The target is a methyltransferase domain-containing protein from Carboxydocella, possibly a single domain of it.

Target sequence: MAAVKSLLLLEPLFQREKVRRVLDYGAGTLRNTRYLLNRGYTVYITDLPAQLEKVAGQARTSGVKGILAVDELEDTSLCLDLVTCNFVFNIIEDEREKQRLLSNVWRNLRPGGLFLLDVAYRRPGSGRNTLTEEEIEARVIPAGFSRVAVICRGQTLTVLFRRVPLVATKMVS

Starting nanobody (VHH), numbered sequentially along the chain: QVQLQESGGGLVQPGGSLRLSCAASGTINRDSPMGWYRQAPGKERELVASITYDSIIMYAESVEGRFTISRDNVKNTLYLQMNSLKPEDTAMYYCRDFDKESWGQGTQVTVSS

In silico complex, binder last:
């Protein structure tokens, strides 16, 4: 299967932004990872531990720079140029897990780094949820991002965000 | 018709403190992401502080350590405690509810000697 269309459409922007180091968040079967590697990017991957076990051999053979489980990302600051999250955010039902994802993305991007988010507009027949642009922005913007672009193609919504100069802290009550 | 109302702005000297309040006329979801923005003359509106779902708090680097965002879900009120104020903090301050996509009318903060 070819890479998702958002990567193809936005690669000219990635080149202008001098994107080189990328995290494929929810790498799945490595479809987008392989595309990015073939285009000369340095690629890290994350997914659930069970999925990473299935693909680790292929990832190493393909030249992936790092394989990190989601909990390992909590302790890293990789200073990445781009994080891609394709059809993952809309299937996470737990709001705490959505916020965990956003925190991991923010912490591992450099200031001004890009966050690419693909979601399905329509509810999947398998019980998975869809998200509106407003619902995405209500979660992502307060987590330290600004919107750069929105692309609607068919039943796919793509939103590109940028890490803004915000810092995370915990409220002491 | 504004569902959010800011208050607590004013004129203060450098080093002074102010506490901004944002009262909702309707019910705020306790989990709703909310934030404070500011807009100085001739500049774009910028996010200063936010509370995300699950109570993670973000601050602009320019205010971290000096400003504190909080909310009182009983009173349906969002606060911004501003300490060690500087002239560059002079701006109109706005409250935002990200889920309802609503803004307040703003409250002016002026820091001058």
């Amino acid at each position: 299967m070819a890479a998702v269309k958002s990567l193809l459409l936005l690669e000219p922007l990635f080149q202008r932004e001098k994107v080189r180091r990328v995290l494929d968040y929810g790498a799945g079967t490595l479809r987008n990872t392989r595309y990015l590697l073939n285009r000369g990017y340095t690629v890290y991957i994350t997914d659930l531990p069970a999925q990473l076990e299935k693909v680790a051999g292929q990832a190493r053979t393909s030249g992936v720079k790092g394989i990190l489980a989601v909990d390992e990302l909590e302790d890293t600051s990789l200073c990445l140029d781009l994080v891609t999250c394709n059809f993952v955010f809309n299937i996470i039902e737990d709001e705490r897990e959505k916020q965990r994802l956003l925190s991991n993305v923010w912490r591992n991007l450099r200031p001004g780094g890009l966050f690419l988010l693909d979601v399905a507009y329509r509810r999947p027949g398998s019980g998975r949820n869809t998200l509106t642009e407003e619902e995405i922005e209500a979660r992502v913007i307060p987590a330290g991002f600004s919107r750069v672009a929105v692309i609607c193609r068919g039943q796919t919504l793509t939103v590109l965000f940028r890490r803004v100069p915000l810092v995370a802290t915990k409220m002491v009550s | 018709q504004v569902q959010l109302q800011e208050s607590g702005g004013g004129l203060v000297q450098p080093g002074g403190s102010l506490r901004l309040s944002c009262a909702a006329s309707g019910t705020i979801n306790r989990d709703s992401p909310m934030g404070w923005y500011r807009q100085a003359p001739g500049k774009e509106r910028e996010l200063v502080a936010s509370i995300t779902y699950d109570s993670i708090i973000m601050y602009a680097e320019s205010v971290e350590g000096r400003f504190t965002i909080s909310r009182d879900n009983v009173k349906n009120t969002l606060y911004l405690q501003m300490n060690s104020l500087k002239p560059e903090d002079t701006a109109m301050y706005y409250c935002r509810d990200f889920d309802k996509e609503s803004w307040g009318q703003g409250t002016q903060v002026t820091v001058s000697s």

All structures and binding effects described here are computed predictions, not experimental measurements.

The first step is Asp99Ala in the binder's CDR3, where the aspartate only grazes target Ala138. According to the prediction, the replacement makes the binder better at holding the target, and it is carried forward into the parent, the best design so far. Alanine keeps the same marginal contact, while binder Thr52 loses touch with target Ala143. The contacts do not explain the gain, though removing a charge beside a nonpolar surface may help.

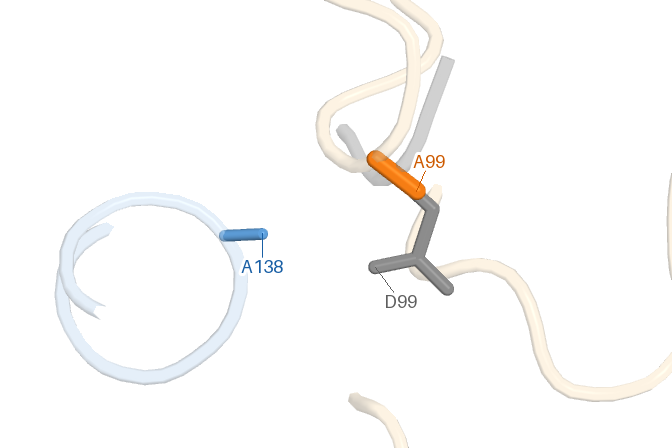
Asp99Ala beside target Ala138, with the old side chain in gray, the new one in orange and target residues in blue. The close-ups each come from a single predicted structure, whose polar contacts are dashed; the text counts only contacts that most of the models share.

Tyr59Arg alters a CDR2 residue that forms a backbone-to-backbone hydrogen bond with target Val167 and rests against Thr169. Predicted binding is reduced, and the parent is retained. Arginine keeps the backbone bond and hydrogen-bonds to Thr169, and binder Thr52 regains target Ala143. The new bond may not make up for the lost aromatic packing in this parent.

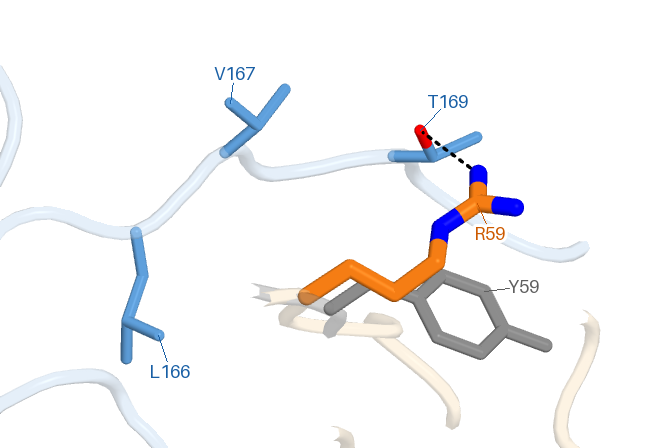
Tyr59Arg with target Leu166, Val167 and Thr169.

Met58Leu changes the neighboring CDR2 side chain, which lies against target Ala143 on a helix and Leu166, Val167 and Ala168 on a strand. The model indicates that this greatly diminishes binding, so methionine stays. No reliable binding mode emerges. Leucine is similarly hydrophobic, but its branched shape probably fits poorly between helix and strand.

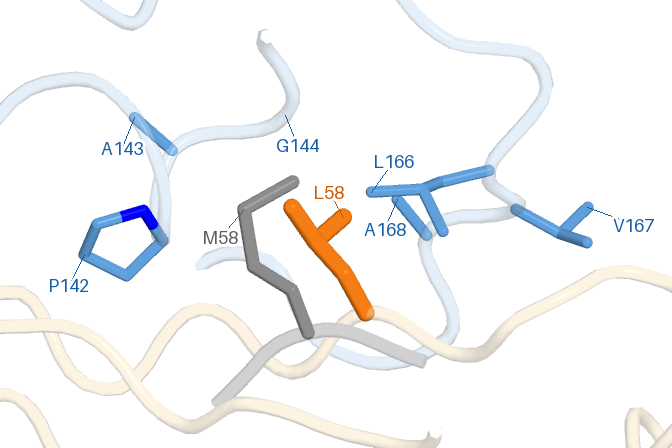
Met58Leu among target Ala143, Leu166, Val167 and Ala168.

Arg96Tyr replaces a binder CDR3 residue that makes only a glancing contact with target Ile141. The prediction makes this variant much worse at holding the target, and it is dropped. The model cannot place it with confidence. So slight a contact does not account for the loss, and the arginine may instead support the binder's own loop structure.

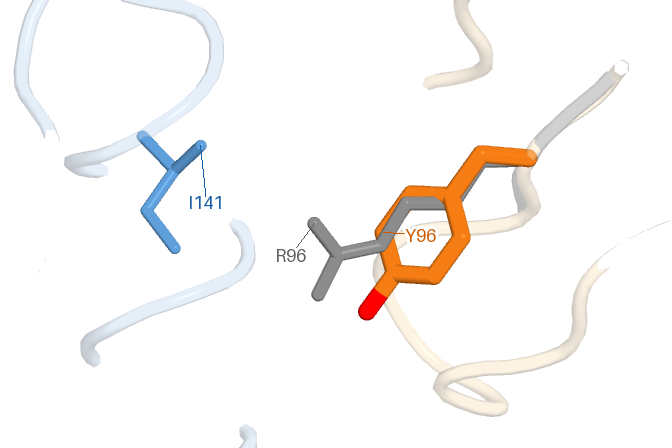
Arg96Tyr, overlaid on the parent's pose, near target Ile141.

The next step is Thr52Arg in CDR2, where the parent's threonine sits against target Pro142. Computed binding improves, and the variant becomes the parent. Arginine contacts target Pro142 and Ala143 and hydrogen-bonds to Ser103 and Gln99, including the Gln99 backbone. Its length appears to suit the site, letting the aliphatic stem cover one helix while the guanidinium group reaches polar partners on another.

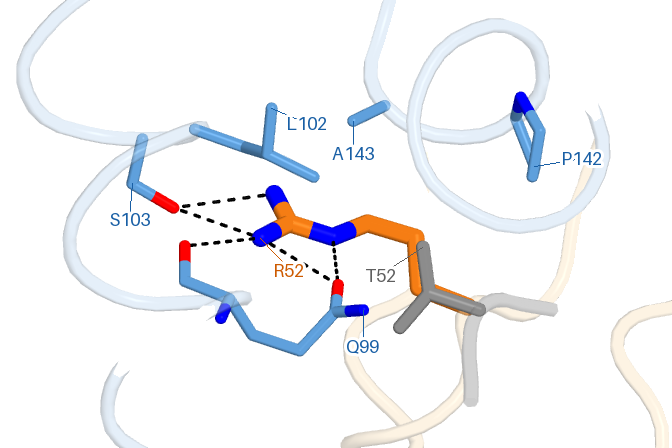
Thr52Arg with target Gln99, Ser103, Pro142 and Ala143.

Tyr53His exchanges a CDR2 ring that spans target Glu95, Gln99, Ala138 and Arg139. From what the model says, binding is likely to fall sharply, and tyrosine is kept. Histidine retains Glu95 and Gln99 but loses Ala138 and Arg139, and binder Pro33 also parts from target Ala138. The smaller, more polar ring seems unable to bridge the two helices.

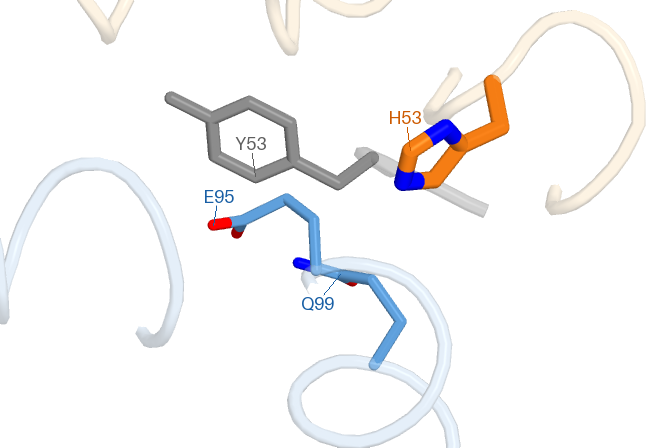
Tyr53His near target Glu95 and Gln99, with the parent overlaid on the variant's pose.

Met58Ser puts a small polar residue in place of the binder methionine that contacts target Ala143 and Leu166 through Ala168. According to the prediction, the binder holds the target far less well, and the parent stands. Serine reaches only Leu166. Binder Tyr53 also loses target Glu95, and binder Glu61 loses its backbone bond to target Pro165. Leaving this hydrophobic space unfilled probably loosens the wider interface.

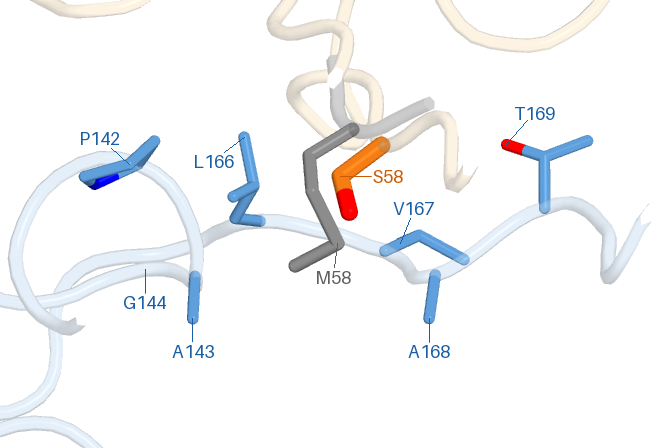
Met58Ser among target Ala143, Leu166, Val167 and Ala168.

Ser55Val changes a CDR2 residue that has no persistent contact with the target. Predicted binding after the replacement is greatly reduced, so it is not adopted. The variant has no dependable placement on the target. Contacts offer no explanation, but a larger, beta-branched residue may disturb the shape of the loop.

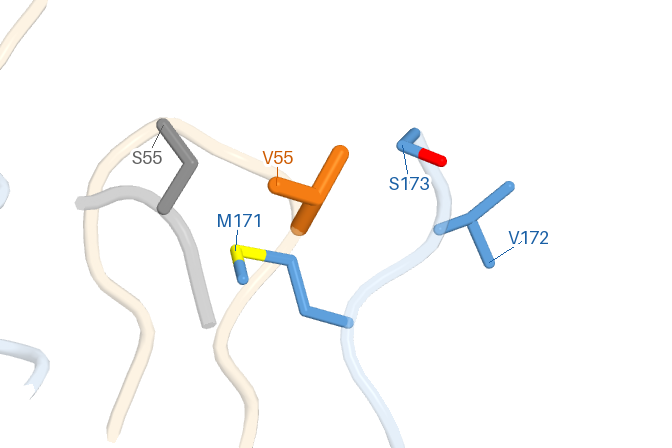
Ser55Val near target Met171, Val172 and Ser173.

Tyr53Glu substitutes an acidic side chain for the binder ring lying across target Glu95, Gln99, Ala138 and Arg139. The model suggests a large loss of binding, and the parent is unchanged. Glutamate merely brushes Glu95 and Gln99, and binder Pro33 again loses target Ala138. As with histidine, the likely cause is the loss of tyrosine's broad surface, perhaps compounded here by a negative charge near Glu95.

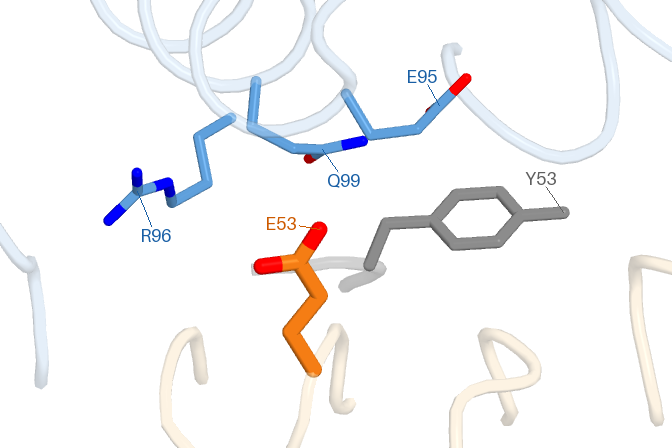
Tyr53Glu near target Glu95, Arg96 and Gln99, with the parent overlaid on the variant's pose.

Tyr59Gly removes the binder side chain that rests on target Thr169, at the residue whose backbone pairs with Val167. The variant is predicted to be much worse at holding the target and is set aside. No convincing complex is obtained. Glycine can still form backbone hydrogen bonds, but it offers no side-chain packing, and its flexibility may destabilize the paired segment.

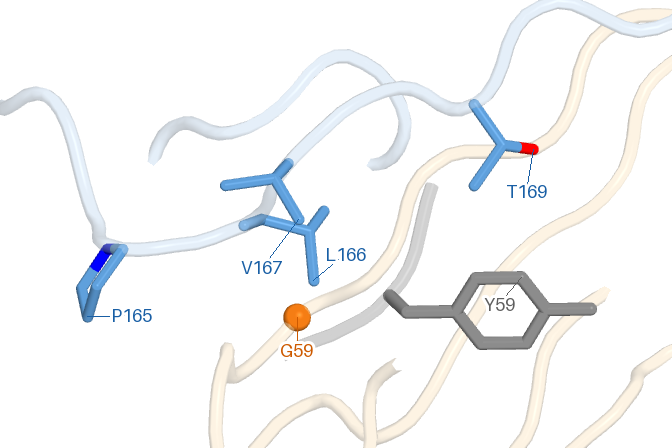
Tyr59Gly, overlaid on the parent's pose, beside target Pro165, Leu166, Val167 and Thr169.

Tyr59Arg is now applied to the parent carrying Arg52, in which the tyrosine still bonds to the target Val167 backbone and contacts Thr169. Modelled binding improves, and the replacement is carried forward. Arginine preserves the backbone bond and lies against Thr169, while binder Glu64 loses contact with target Val167. These contacts do not explain the gain. The earlier, unfavorable attempt differs only in having Thr52, so the effect at position 59 appears to depend on the residue at 52.

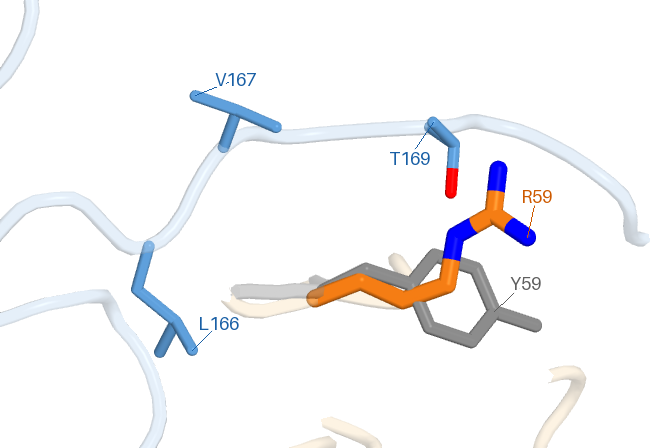
Tyr59Arg with target Leu166, Val167 and Thr169.

Ser50Gly strips the CDR2 side chain from a residue that touches target Pro142 and hydrogen-bonds to its backbone. By the model's account, this likely weakens binding severely, and serine remains. The variant finds no well-defined position on the target. The hydroxyl probably anchors the binder to the proline's carbonyl, a role glycine cannot fill.

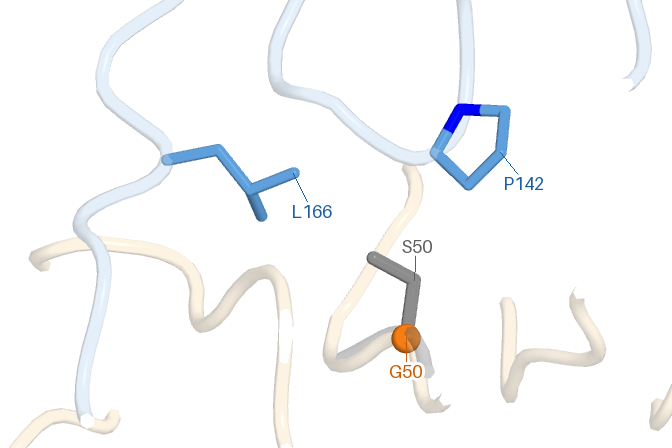
Ser50Gly, overlaid on the parent's pose, with target Pro142 and Leu166.

Asp54Glu lengthens an acidic CDR2 residue that sits against target Gln99. According to the prediction, the binder becomes far worse at holding the target, and the replacement is discarded. Glutamate makes no lasting target contact. Binder Arg52 gives up its bonds to target Ser103 and the Gln99 backbone, forming a salt bridge with Glu95 but approaching the like-charged Arg139. Binder Tyr53 gains target Arg96, and binder Pro33 loses target Ala138. The extra methylene appears to shift the loop into a less favorable arrangement.

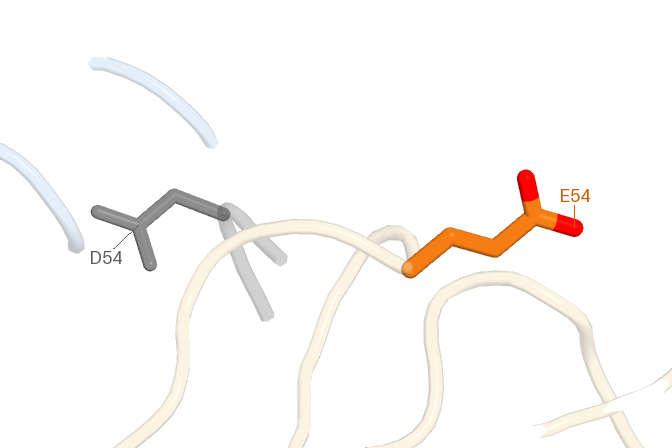
Asp54Glu, with the parent overlaid on the variant's pose and no target residue close enough to draw.

Ser55Tyr introduces a large ring where the binder's serine has no stable target partner. Computed binding is strongly reduced, and the parent is kept. Tyrosine hydrogen-bonds to target Arg96, but the surrounding contacts change as they do with Asp54Glu. Binder Arg52 leaves target Ser103 and the Gln99 backbone for a position by Glu95 and Arg139. The added bond evidently does not offset this rearrangement.

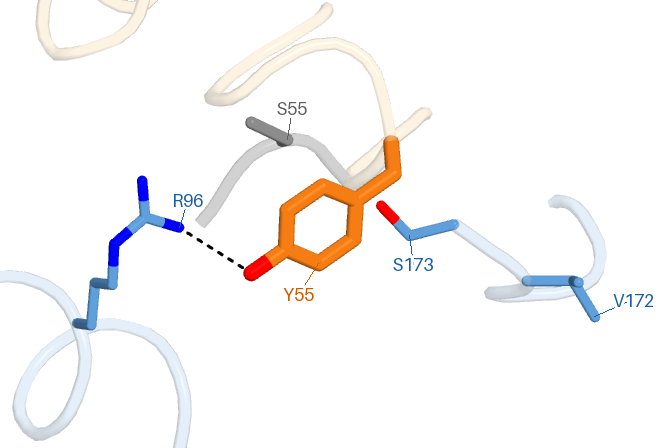
Ser55Tyr near target Arg96, Val172 and Ser173, with the parent overlaid on the variant's pose.

Ser55Thr adds just a methyl group to the same non-contacting binder serine. The model indicates that this greatly diminishes binding, so it is not retained. Threonine skims target Thr169 and Met171, and binder Ile56 picks up target Gln99. Binder Arg52 once more trades its Ser103 and Gln99 backbone bonds for a salt bridge with target Glu95. Valine, tyrosine and threonine are all larger than serine, which suggests that the loop's preferred shape needs a small residue here.

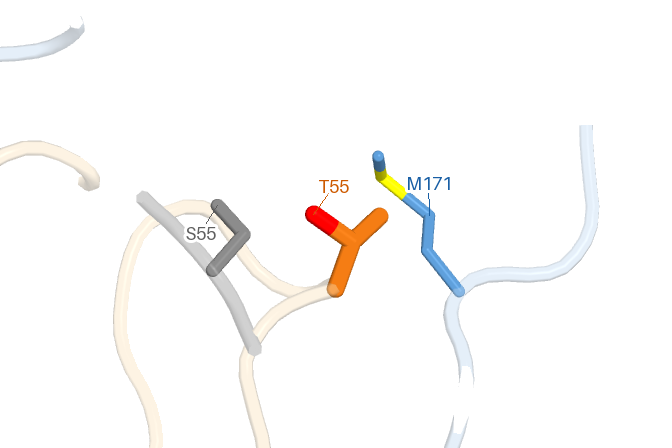
Ser55Thr near target Met171, with the parent overlaid on the variant's pose.

Met58Tyr places an aromatic ring where the binder's methionine fits against target Ala143 and Leu166 through Ala168. The prediction makes the binder much worse at holding the target, and methionine is kept. No trustworthy binding mode results. Together with leucine and serine, this suggests that the site needs a long, flexible, unbranched hydrophobic side chain.

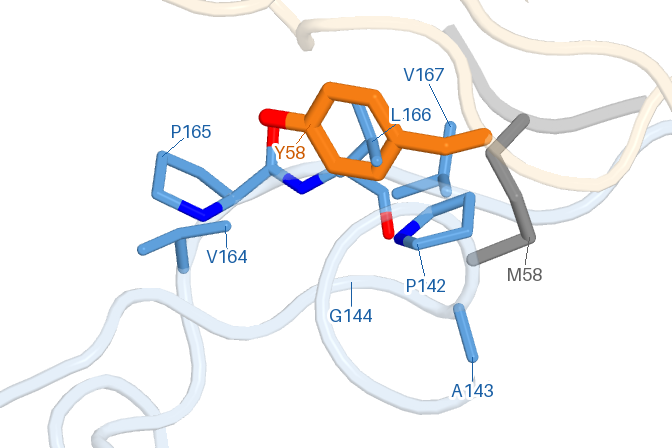
Met58Tyr, overlaid on the parent's pose, among target Pro142, Ala143, Leu166 and Val167.

The best design overall combines Thr52Arg, Tyr59Arg and Asp99Ala. It has a confidently modelled interface and is predicted to bind far better than the starting nanobody.

Final sequence: QVQLQESGGGLVQPGGSLRLSCAASGTINRDSPMGWYRQAPGKERELVASIRYDSIIMRAESVEGRFTISRDNVKNTLYLQMNSLKPEDTAMYYCRDFAKESWGQGTQVTVSS

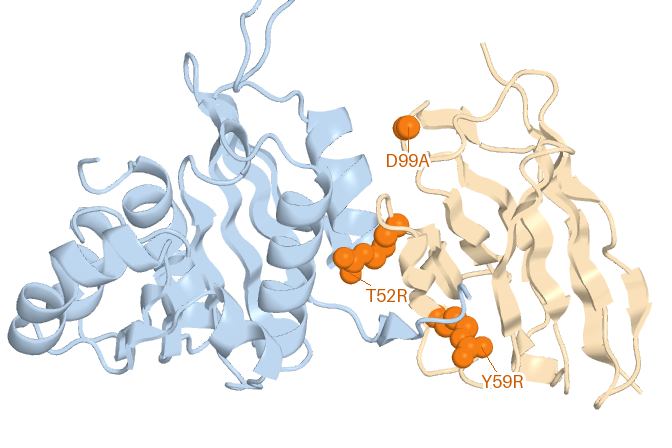
The final complex, with the target in pale blue, the binder in pale orange and the side chains that differ from the start as orange spheres.

For this target, the predictions favor an interface carried mainly by CDR2. Binder Ile57, Arg59 and Glu61 pair through their backbones with target Thr169, Val167 and Pro165, while Met58 fills the hydrophobic space between that segment and Ala143. On the helices, the preferred binder residues are serine at 50 for the Pro142 backbone, arginine at 52 to reach Gln99 and Ser103, and tyrosine at 53 to span Glu95 and Arg139. Binder Pro33 and Phe98 add nonpolar contact with target Ala138 and Pro142, and Leu47 meets target Leu166, although none of these positions is varied. Alanine is favored over aspartate at binder position 99, and arginine over tyrosine at 59 only alongside Arg52.

The predictions argue against glycine at binder positions 50 and 59, smaller or acidic residues at 53, and branched, short or aromatic residues at 58. They also favor keeping binder Asp54, Ser55 and Arg96 despite their sparse contacts. In particular, added bulk at 54 or 55 is best avoided, since the new contacts it brings tend to come at the cost of the hydrogen bonds made by Arg52.